Researcher: The target is an HPt domain-containing protein from Magnetospirillum: MGDDILDRAYLTEMRQWVGDGVFATLMAQAHDNLPPVMAEMLNAWQHGDGAAFLDLAHRMKGAASSVGCRALSLAAHSFMRDPRPAETVSGAEIEALGELTRASLKALRELADQPQEMPVPARPQ

The starting nanobody, numbered sequentially along its chain, is: QVQLVESGGGLVQAEGSLRLSCLVSGDIRNAWYMGWYRQAPGKQREFVARIFVLGRTDYADSVRGRFTISKDNSKKTLYLQMGSLQPEDTAVYYCRLSSVEIYWGQGTQVTVSS

Co-folded model of the target and the binder:
Amino acid sequence: MGDDILDRAYLTEMRQWVGDGVFATLMAQAHDNLPPVMAEMLNAWQHGDGAAFLDLAHRMKGAASSVGCRALSLAAHSFMRDPRPAETVSGAEIEALGELTRASLKALRELADQPQEMPVPARPQ
Amino acid sequence: QVQLVESGGGLVQAEGSLRLSCLVSGDIRNAWYMGWYRQAPGKQREFVARIFVLGRTDYADSVRGRFTISKDNSKKTLYLQMGSLQPEDTAVYYCRLSSVEIYWGQGTQVTVSS
Repeated sequence: MGDDILDRAYLTEMRQWVGDGVFATLMAQAHDNLPPVMAEMLNAWQHGDGAAFLDLAHRMKGAASSVGCRALSLAAHSFMRDPRPAETVSGAEIEALGELTRASLKALRELADQPQEMPVPARPQ
Repeated sequence: QVQLVESGGGLVQAEGSLRLSCLVSGDIRNAWYMGWYRQAPGKQREFVARIFVLGRTDYADSVRGRFTISKDNSKKTLYLQMGSLQPEDTAVYYCRLSSVEIYWGQGTQVTVSS
């Protein structure tokens, strides 16, 4: 029980349509795309730039959802539903977002490294 | 590839001071934040202090006002200045660098005697 870090139904369908090779490429692109947004959110937060922070939260939500990072997308969305000055966002909240970004990328990497879901090869009888 | 090496631990009397250093080999410009954690015998590793890339800091309640985290980007070194040390601060102190990857040092022992 609890929220899955990944939207596995979405990712399973994507993998089926695009194939293992393209799927792995898209998941690797997440590794290139998500960390820069996280870094920009950290910069906006440290400068107290609330407008930039909200723009970046929107960008993170979209980037995360496009690669099936459900938990990360929801966390980014929460800053949009209850906007407040960036300086009132606590260090603990920012750290949690960073940890979630890392956990999401790890989960994507692990998923991309798994074989396609298919019938298990015959077991010794 | 990033490696972290802590130094500066040792034995100190209660109410004394120590400064821990963490030398980072590799590119710290990709770091999101760095920090210090500690693990006392028989306990789980716990957060002590962290510093974000542009200098904002955050501390555990148990060390706030006694410890100061800082960094020197030109020397690729993270510091923890520990003052008013108490026996409860006895632990192995670990440096951590957080980015898309997590890097840990091997730790330095701090022992505070009464």

Modeller: All structures and binding effects here are computed predictions rather than measurements.

Researcher: Does the binder mutant L54M/R96D/S98G favour binding or disfavour it?

Modeller: It is predicted to disfavour it, so the start remains the running best. These substitutions alter CDR2 and reverse a charge in CDR3, but neither design has a reliable placement on the target, so contacts cannot explain the loss.

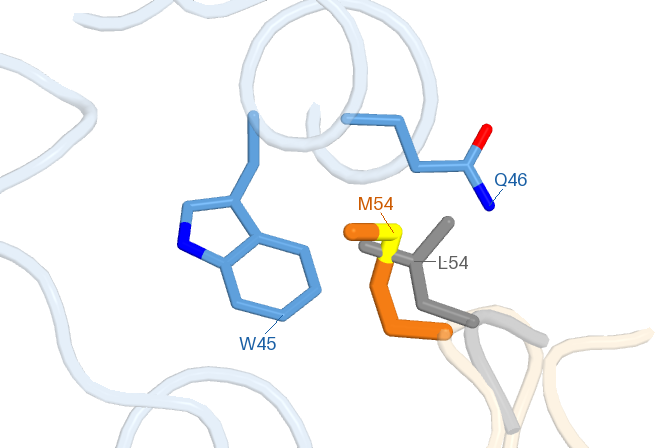
L54M near target Trp45 and Gln46, with the old binder overlaid on the new pose (old side chain gray, new orange, target blue). Here and below, any dashes link polar atoms that lie close in one sampled model; some don't hold up in repeat predictions, and the text doesn't count them.

Researcher: Does W32F/F52L cost us anything in binding?

Modeller: Yes, predicted binding falls, and both are dropped. Aromatic side chains in CDR1 and CDR2 become smaller, but the binding mode remains too uncertain to show why that matters.

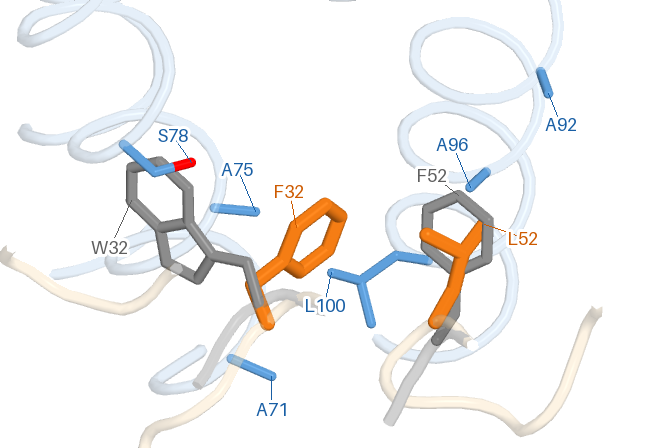
W32F and F52L near target Ala75, Ser78 and Leu100, with the old binder overlaid on the new pose.

Researcher: Is R50T a downgrade from the running best?

Modeller: No, a predicted upgrade, and it becomes the running best. The binder now has a credible pose, with Thr50 in CDR2 hydrogen-bonding to target Glu95. Arginine might seem a natural partner for glutamate, but it may be too long here, whereas threonine offers a hydroxyl on a compact side chain.

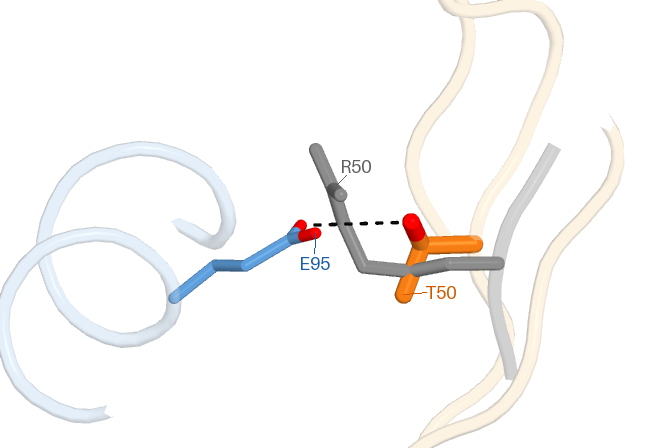
R50T beside target Glu95.

Researcher: Is Y33L a gain-of-affinity substitution?

Modeller: No, it sharply reduces predicted affinity, so binder Tyr33 stays. This CDR1 residue rests against target Glu95 and hydrogen-bonds to its backbone and to target Glu99. Leucine has neither the ring nor the hydroxyl, which probably explains why the pose becomes uncertain.

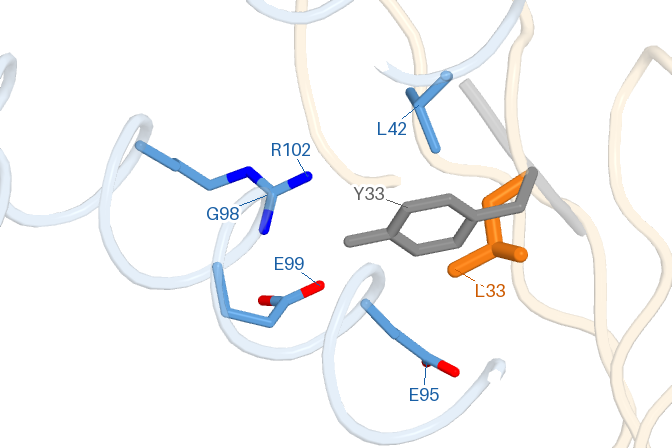
Y33L overlaid on the earlier pose, near target Glu95, Gly98 and Glu99.

Researcher: Does W32Y/L54H/R56M make a better or a worse binder?

Modeller: A far worse one in the prediction, and it is discarded. In the running best, Trp32 lies against target Pro35, Met38, Leu42, Gly98 and Thr101, a largely nonpolar patch suited to a broad ring. Binder Leu54 contacts target Asn43 and Gln46, while binder Arg56 hydrogen-bonds to the backbone of target Trp45. The mutant has no dependable placement, and no single substitution can be blamed.

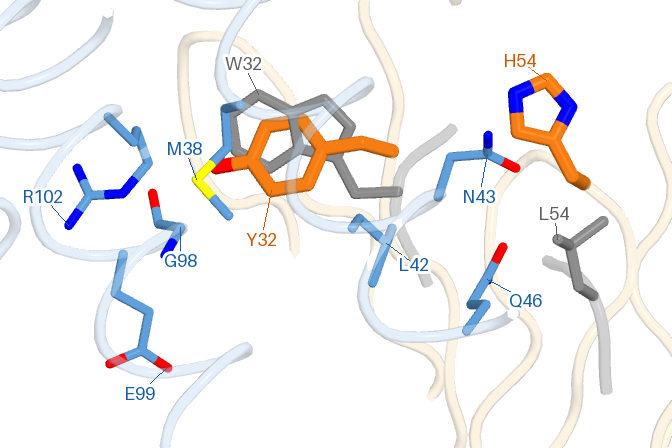
W32Y and L54H with target Met38, Leu42, Asn43 and Gln46.

Researcher: Is binding impaired by Y33S/L54R/S99R?

Modeller: Yes, modelled binding is severely impaired, and none is kept. Binder Ser99 in CDR3 makes a backbone hydrogen bond to target Arg102 in the running best, but the mutant's contacts are unresolved. Losing binder Tyr33 could be enough, judging from Y33L, though the arginines may contribute.

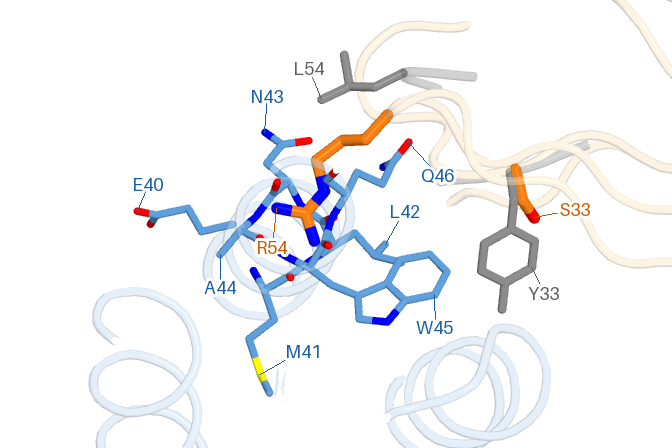
L54R and Y33S overlaid on the earlier pose, with target Leu42, Asn43 and Gln46.

Researcher: Does T50S favour binding or disfavour it?

Modeller: It strongly disfavours predicted binding, so Thr50 stays. Serine retains a hydroxyl that could reach target Glu95, yet no clear pose emerges. With arginine also poorer, I infer that this position needs threonine's compact, branched shape, whose methyl may fill space or orient the hydroxyl.

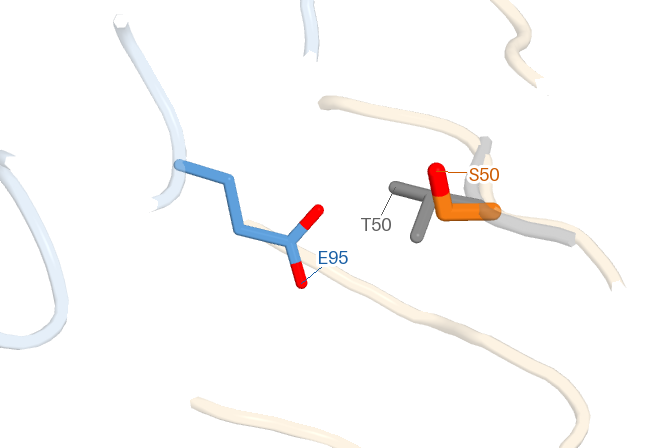
T50S overlaid on the earlier pose, beside target Glu95.

Researcher: Does F52Y/S99N/E101M cost us any binding?

Modeller: Yes, computed binding weakens, and the running best stands. Its Phe52 nestles among target Leu42, Trp45, Gln46, Gly91 and Ile94, while its Glu101 only grazes target Arg102. An added hydroxyl may suit Phe52's rather greasy surroundings poorly, but three substitutions and an uncertain pose leave that a guess.

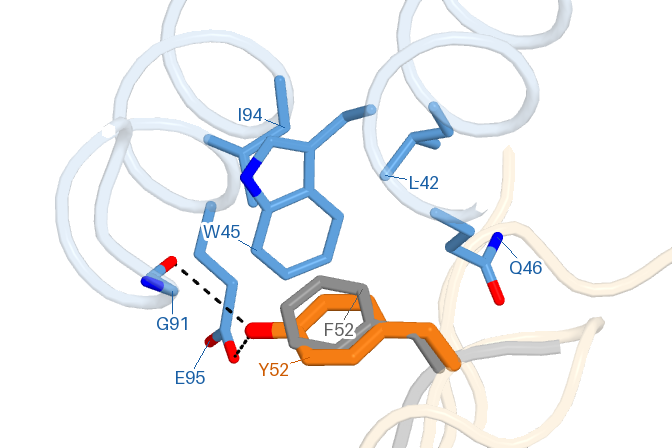
F52Y among target Leu42, Trp45, Gln46 and Ile94.

Researcher: Should S98V be considered a downgrade?

Modeller: Yes, a predicted downgrade, and it is dropped. Either side chain at this CDR3 position just brushes target Glu99 and Arg102. Elsewhere, binder Tyr33 loses its hydrogen bond to the target Glu95 backbone, and binder Phe52 trades contact with target Gly91 for Glu95. Valine's bulk may nudge the interface, costing more than is gained by separating binder Arg96 from the like-charged target Arg102.

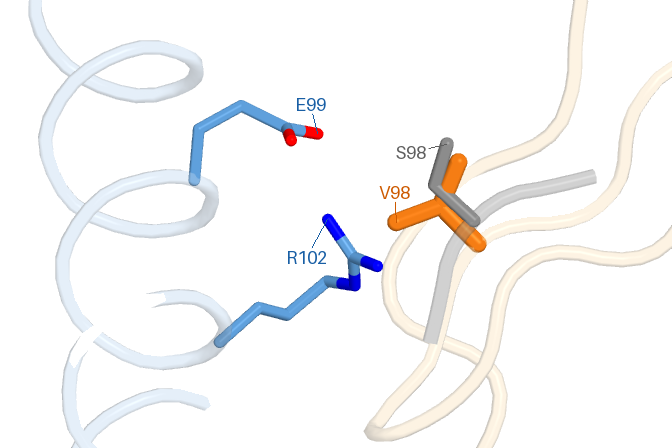
S98V near target Glu99 and Arg102.

Researcher: Is V53L a gain-of-affinity substitution?

Modeller: No, it reduces expected affinity, so Val53 stays in CDR2. Both residues make only glancing contact with target Gln46, and the contacts do not explain the loss.

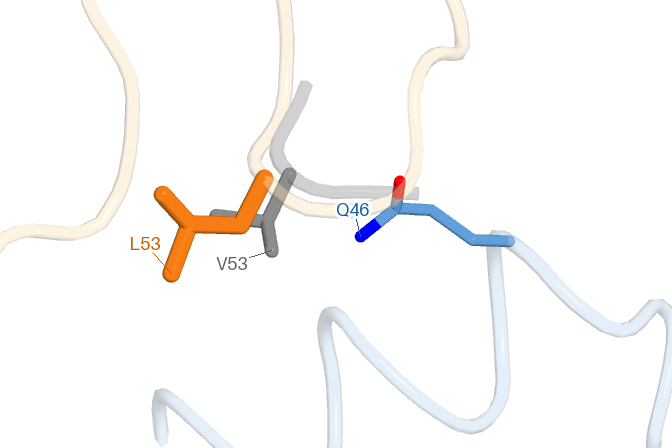
V53L beside target Gln46.

Researcher: Does L54V/R96Q turn this into a better or a worse binder?

Modeller: A much worse one by prediction, so neither is kept. Binder Leu54 leans on target Asn43 and Gln46, and binder Arg96 forms a salt bridge with target Glu99. Valine has less reach and glutamine has no charge, so either could account for the mutant's poorly defined pose.

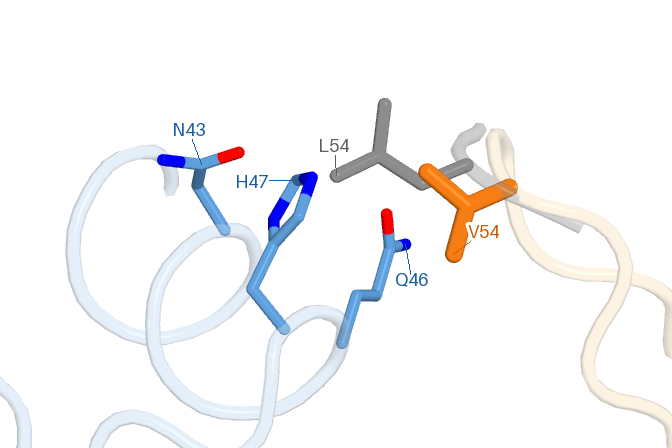
L54V near target Asn43, Gln46 and His47.

Researcher: Is binding impaired by R96Q/S98H?

Modeller: Yes, it is predicted to be greatly impaired, and both are rejected. Again the charge that pairs with target Glu99 is removed and the placement becomes unreliable. That points towards binder Arg96 mattering, although histidine also adds bulk where valine is already unfavourable.

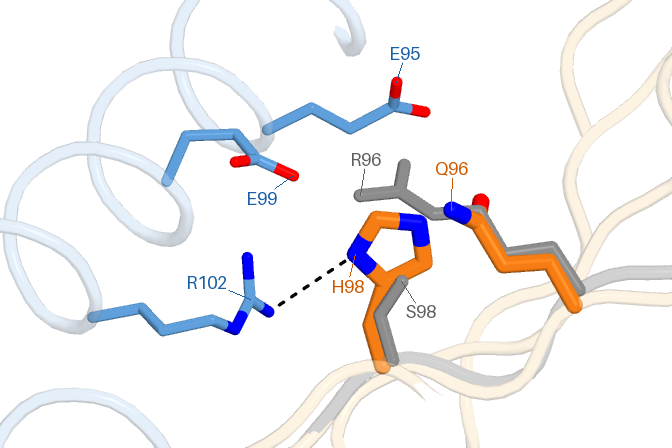
R96Q and S98H with target Glu95, Glu99 and Arg102.

Researcher: Does L54F/R96N/S98D favour binding or disfavour it?

Modeller: It heavily disfavours modelled binding, leaving the running best unchanged. Asparagine cannot preserve the salt bridge, aspartate may repel target Glu99, and phenylalanine may crowd target Gln46. These possibilities cannot be separated, and the mutant gives no trustworthy contacts.

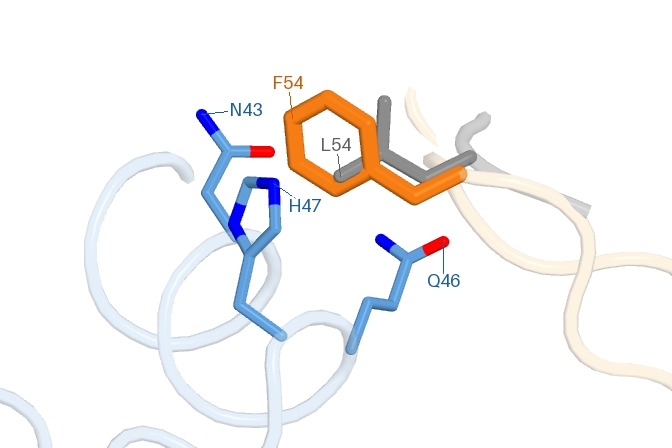
L54F overlaid on the earlier pose, near target Asn43, Gln46 and His47.

Researcher: Does L54I/S99E cost us anything?

Modeller: Yes, a great deal of predicted binding, so both are dropped. Binder Leu54 and Ser99 hydrogen-bond through their backbones to target Gln46 and Arg102, respectively. The replacements could keep those bonds in principle, yet no convincing pose remains. Altered branching or an extra negative charge near the target's glutamates might be responsible.

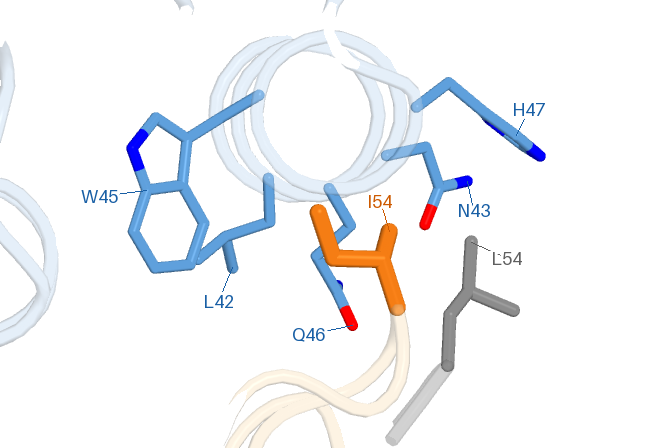
L54I overlaid on the earlier pose, near target Asn43, Trp45 and Gln46.

Researcher: Is S98A/I102A a downgrade from the running best?

Modeller: No, a large predicted upgrade, and both CDR3 substitutions join R50T in the running best. Binder Ala98 still skims target Glu99 but no longer Arg102, while binder Ala102 sits against target Arg102 as isoleucine does. Binder Tyr33 gains close contact with target Glu99. Smaller side chains may let the loop settle against the helix, though neither substitution can take the credit alone.

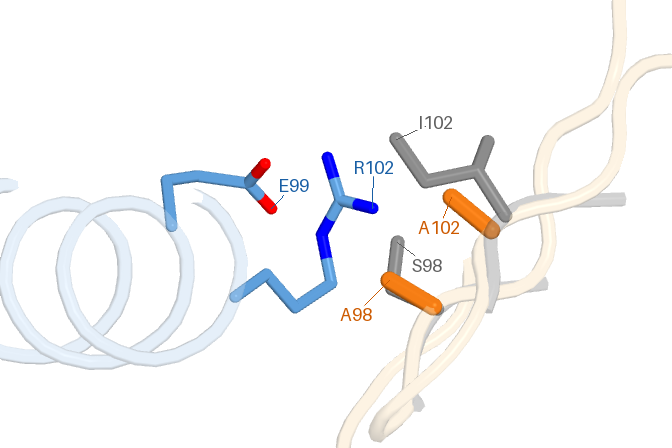
I102A and S98A near target Glu99 and Arg102.

Researcher: Is R56K/D58H/A102E a gain-of-affinity mutant?

Modeller: Yes, predicted affinity improves, and all three are carried forward. In CDR2, Lys56 preserves arginine's contacts with target Trp45 and Gln46, including the hydrogen bond to the Trp45 backbone. Where binder Asp58 scarcely reaches target Gly91 and Ala92, His58 lies against both and hydrogen-bonds to target Glu95, plausibly a better match for an acidic neighbour.

Binder Glu102 keeps contact with target Arg102, though it sits near the like-charged target Glu99. Elsewhere, binder Glu101 gains a salt bridge with target Arg109 and binder Tyr33 reaches target Leu42, while binder Leu54 leaves target Asn43. The substitutions' separate contributions are unknown.

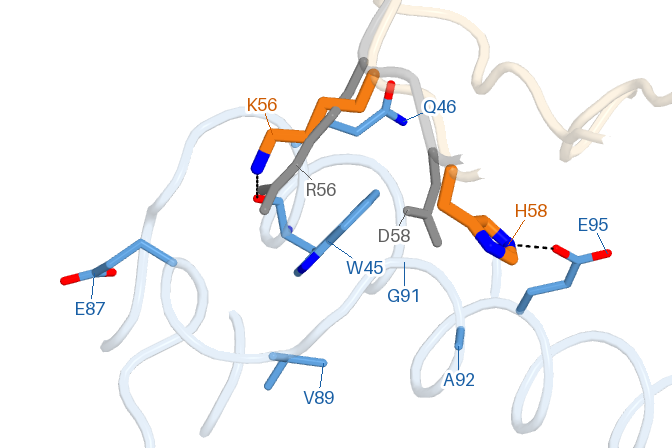
R56K and D58H with target Trp45, Gln46, Gly91, Ala92 and Glu95.

Researcher: Which design is best overall?

Modeller: The one carrying R50T, R56K, D58H, S98A and I102E, which has a confidently modelled interface and is predicted to bind far better than the start: QVQLVESGGGLVQAEGSLRLSCLVSGDIRNAWYMGWYRQAPGKQREFVATIFVLGKTHYADSVRGRFTISKDNSKKTLYLQMGSLQPEDTAVYYCRLASVEEYWGQGTQVTVSS

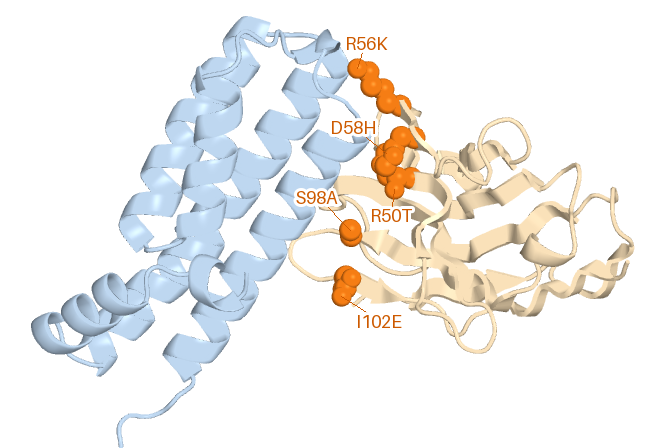
The final complex, with the target pale blue, the binder pale orange and side chains that differ from the start as orange spheres.

Researcher: What does this target want from a binder?

Modeller: The predictions favour aromatic residues at binder positions 32 and 52, here tryptophan and phenylalanine, covering the nonpolar helical surface around target Leu42. They favour hydrogen-bond donors around target Glu95: binder Tyr33, Thr50, His58 and framework Tyr37. Single substitutions support Tyr33 and Thr50 most directly. Binder Leu54 and a long basic residue at 56 meet target Trp45 to His47, while binder Arg96 and Glu101 pair with target Glu99 and Arg109, respectively. Alanine suits binder position 98 in the favoured combinations.

On the binder, the predictions argue against losing Tyr33, placing arginine or serine at 50, and adding bulk at 53 or 98. Every mutant replacing Trp32, Phe52, Leu54, Arg96 or Ser99 also fares worse, but always alongside other substitutions, so those warnings are less certain.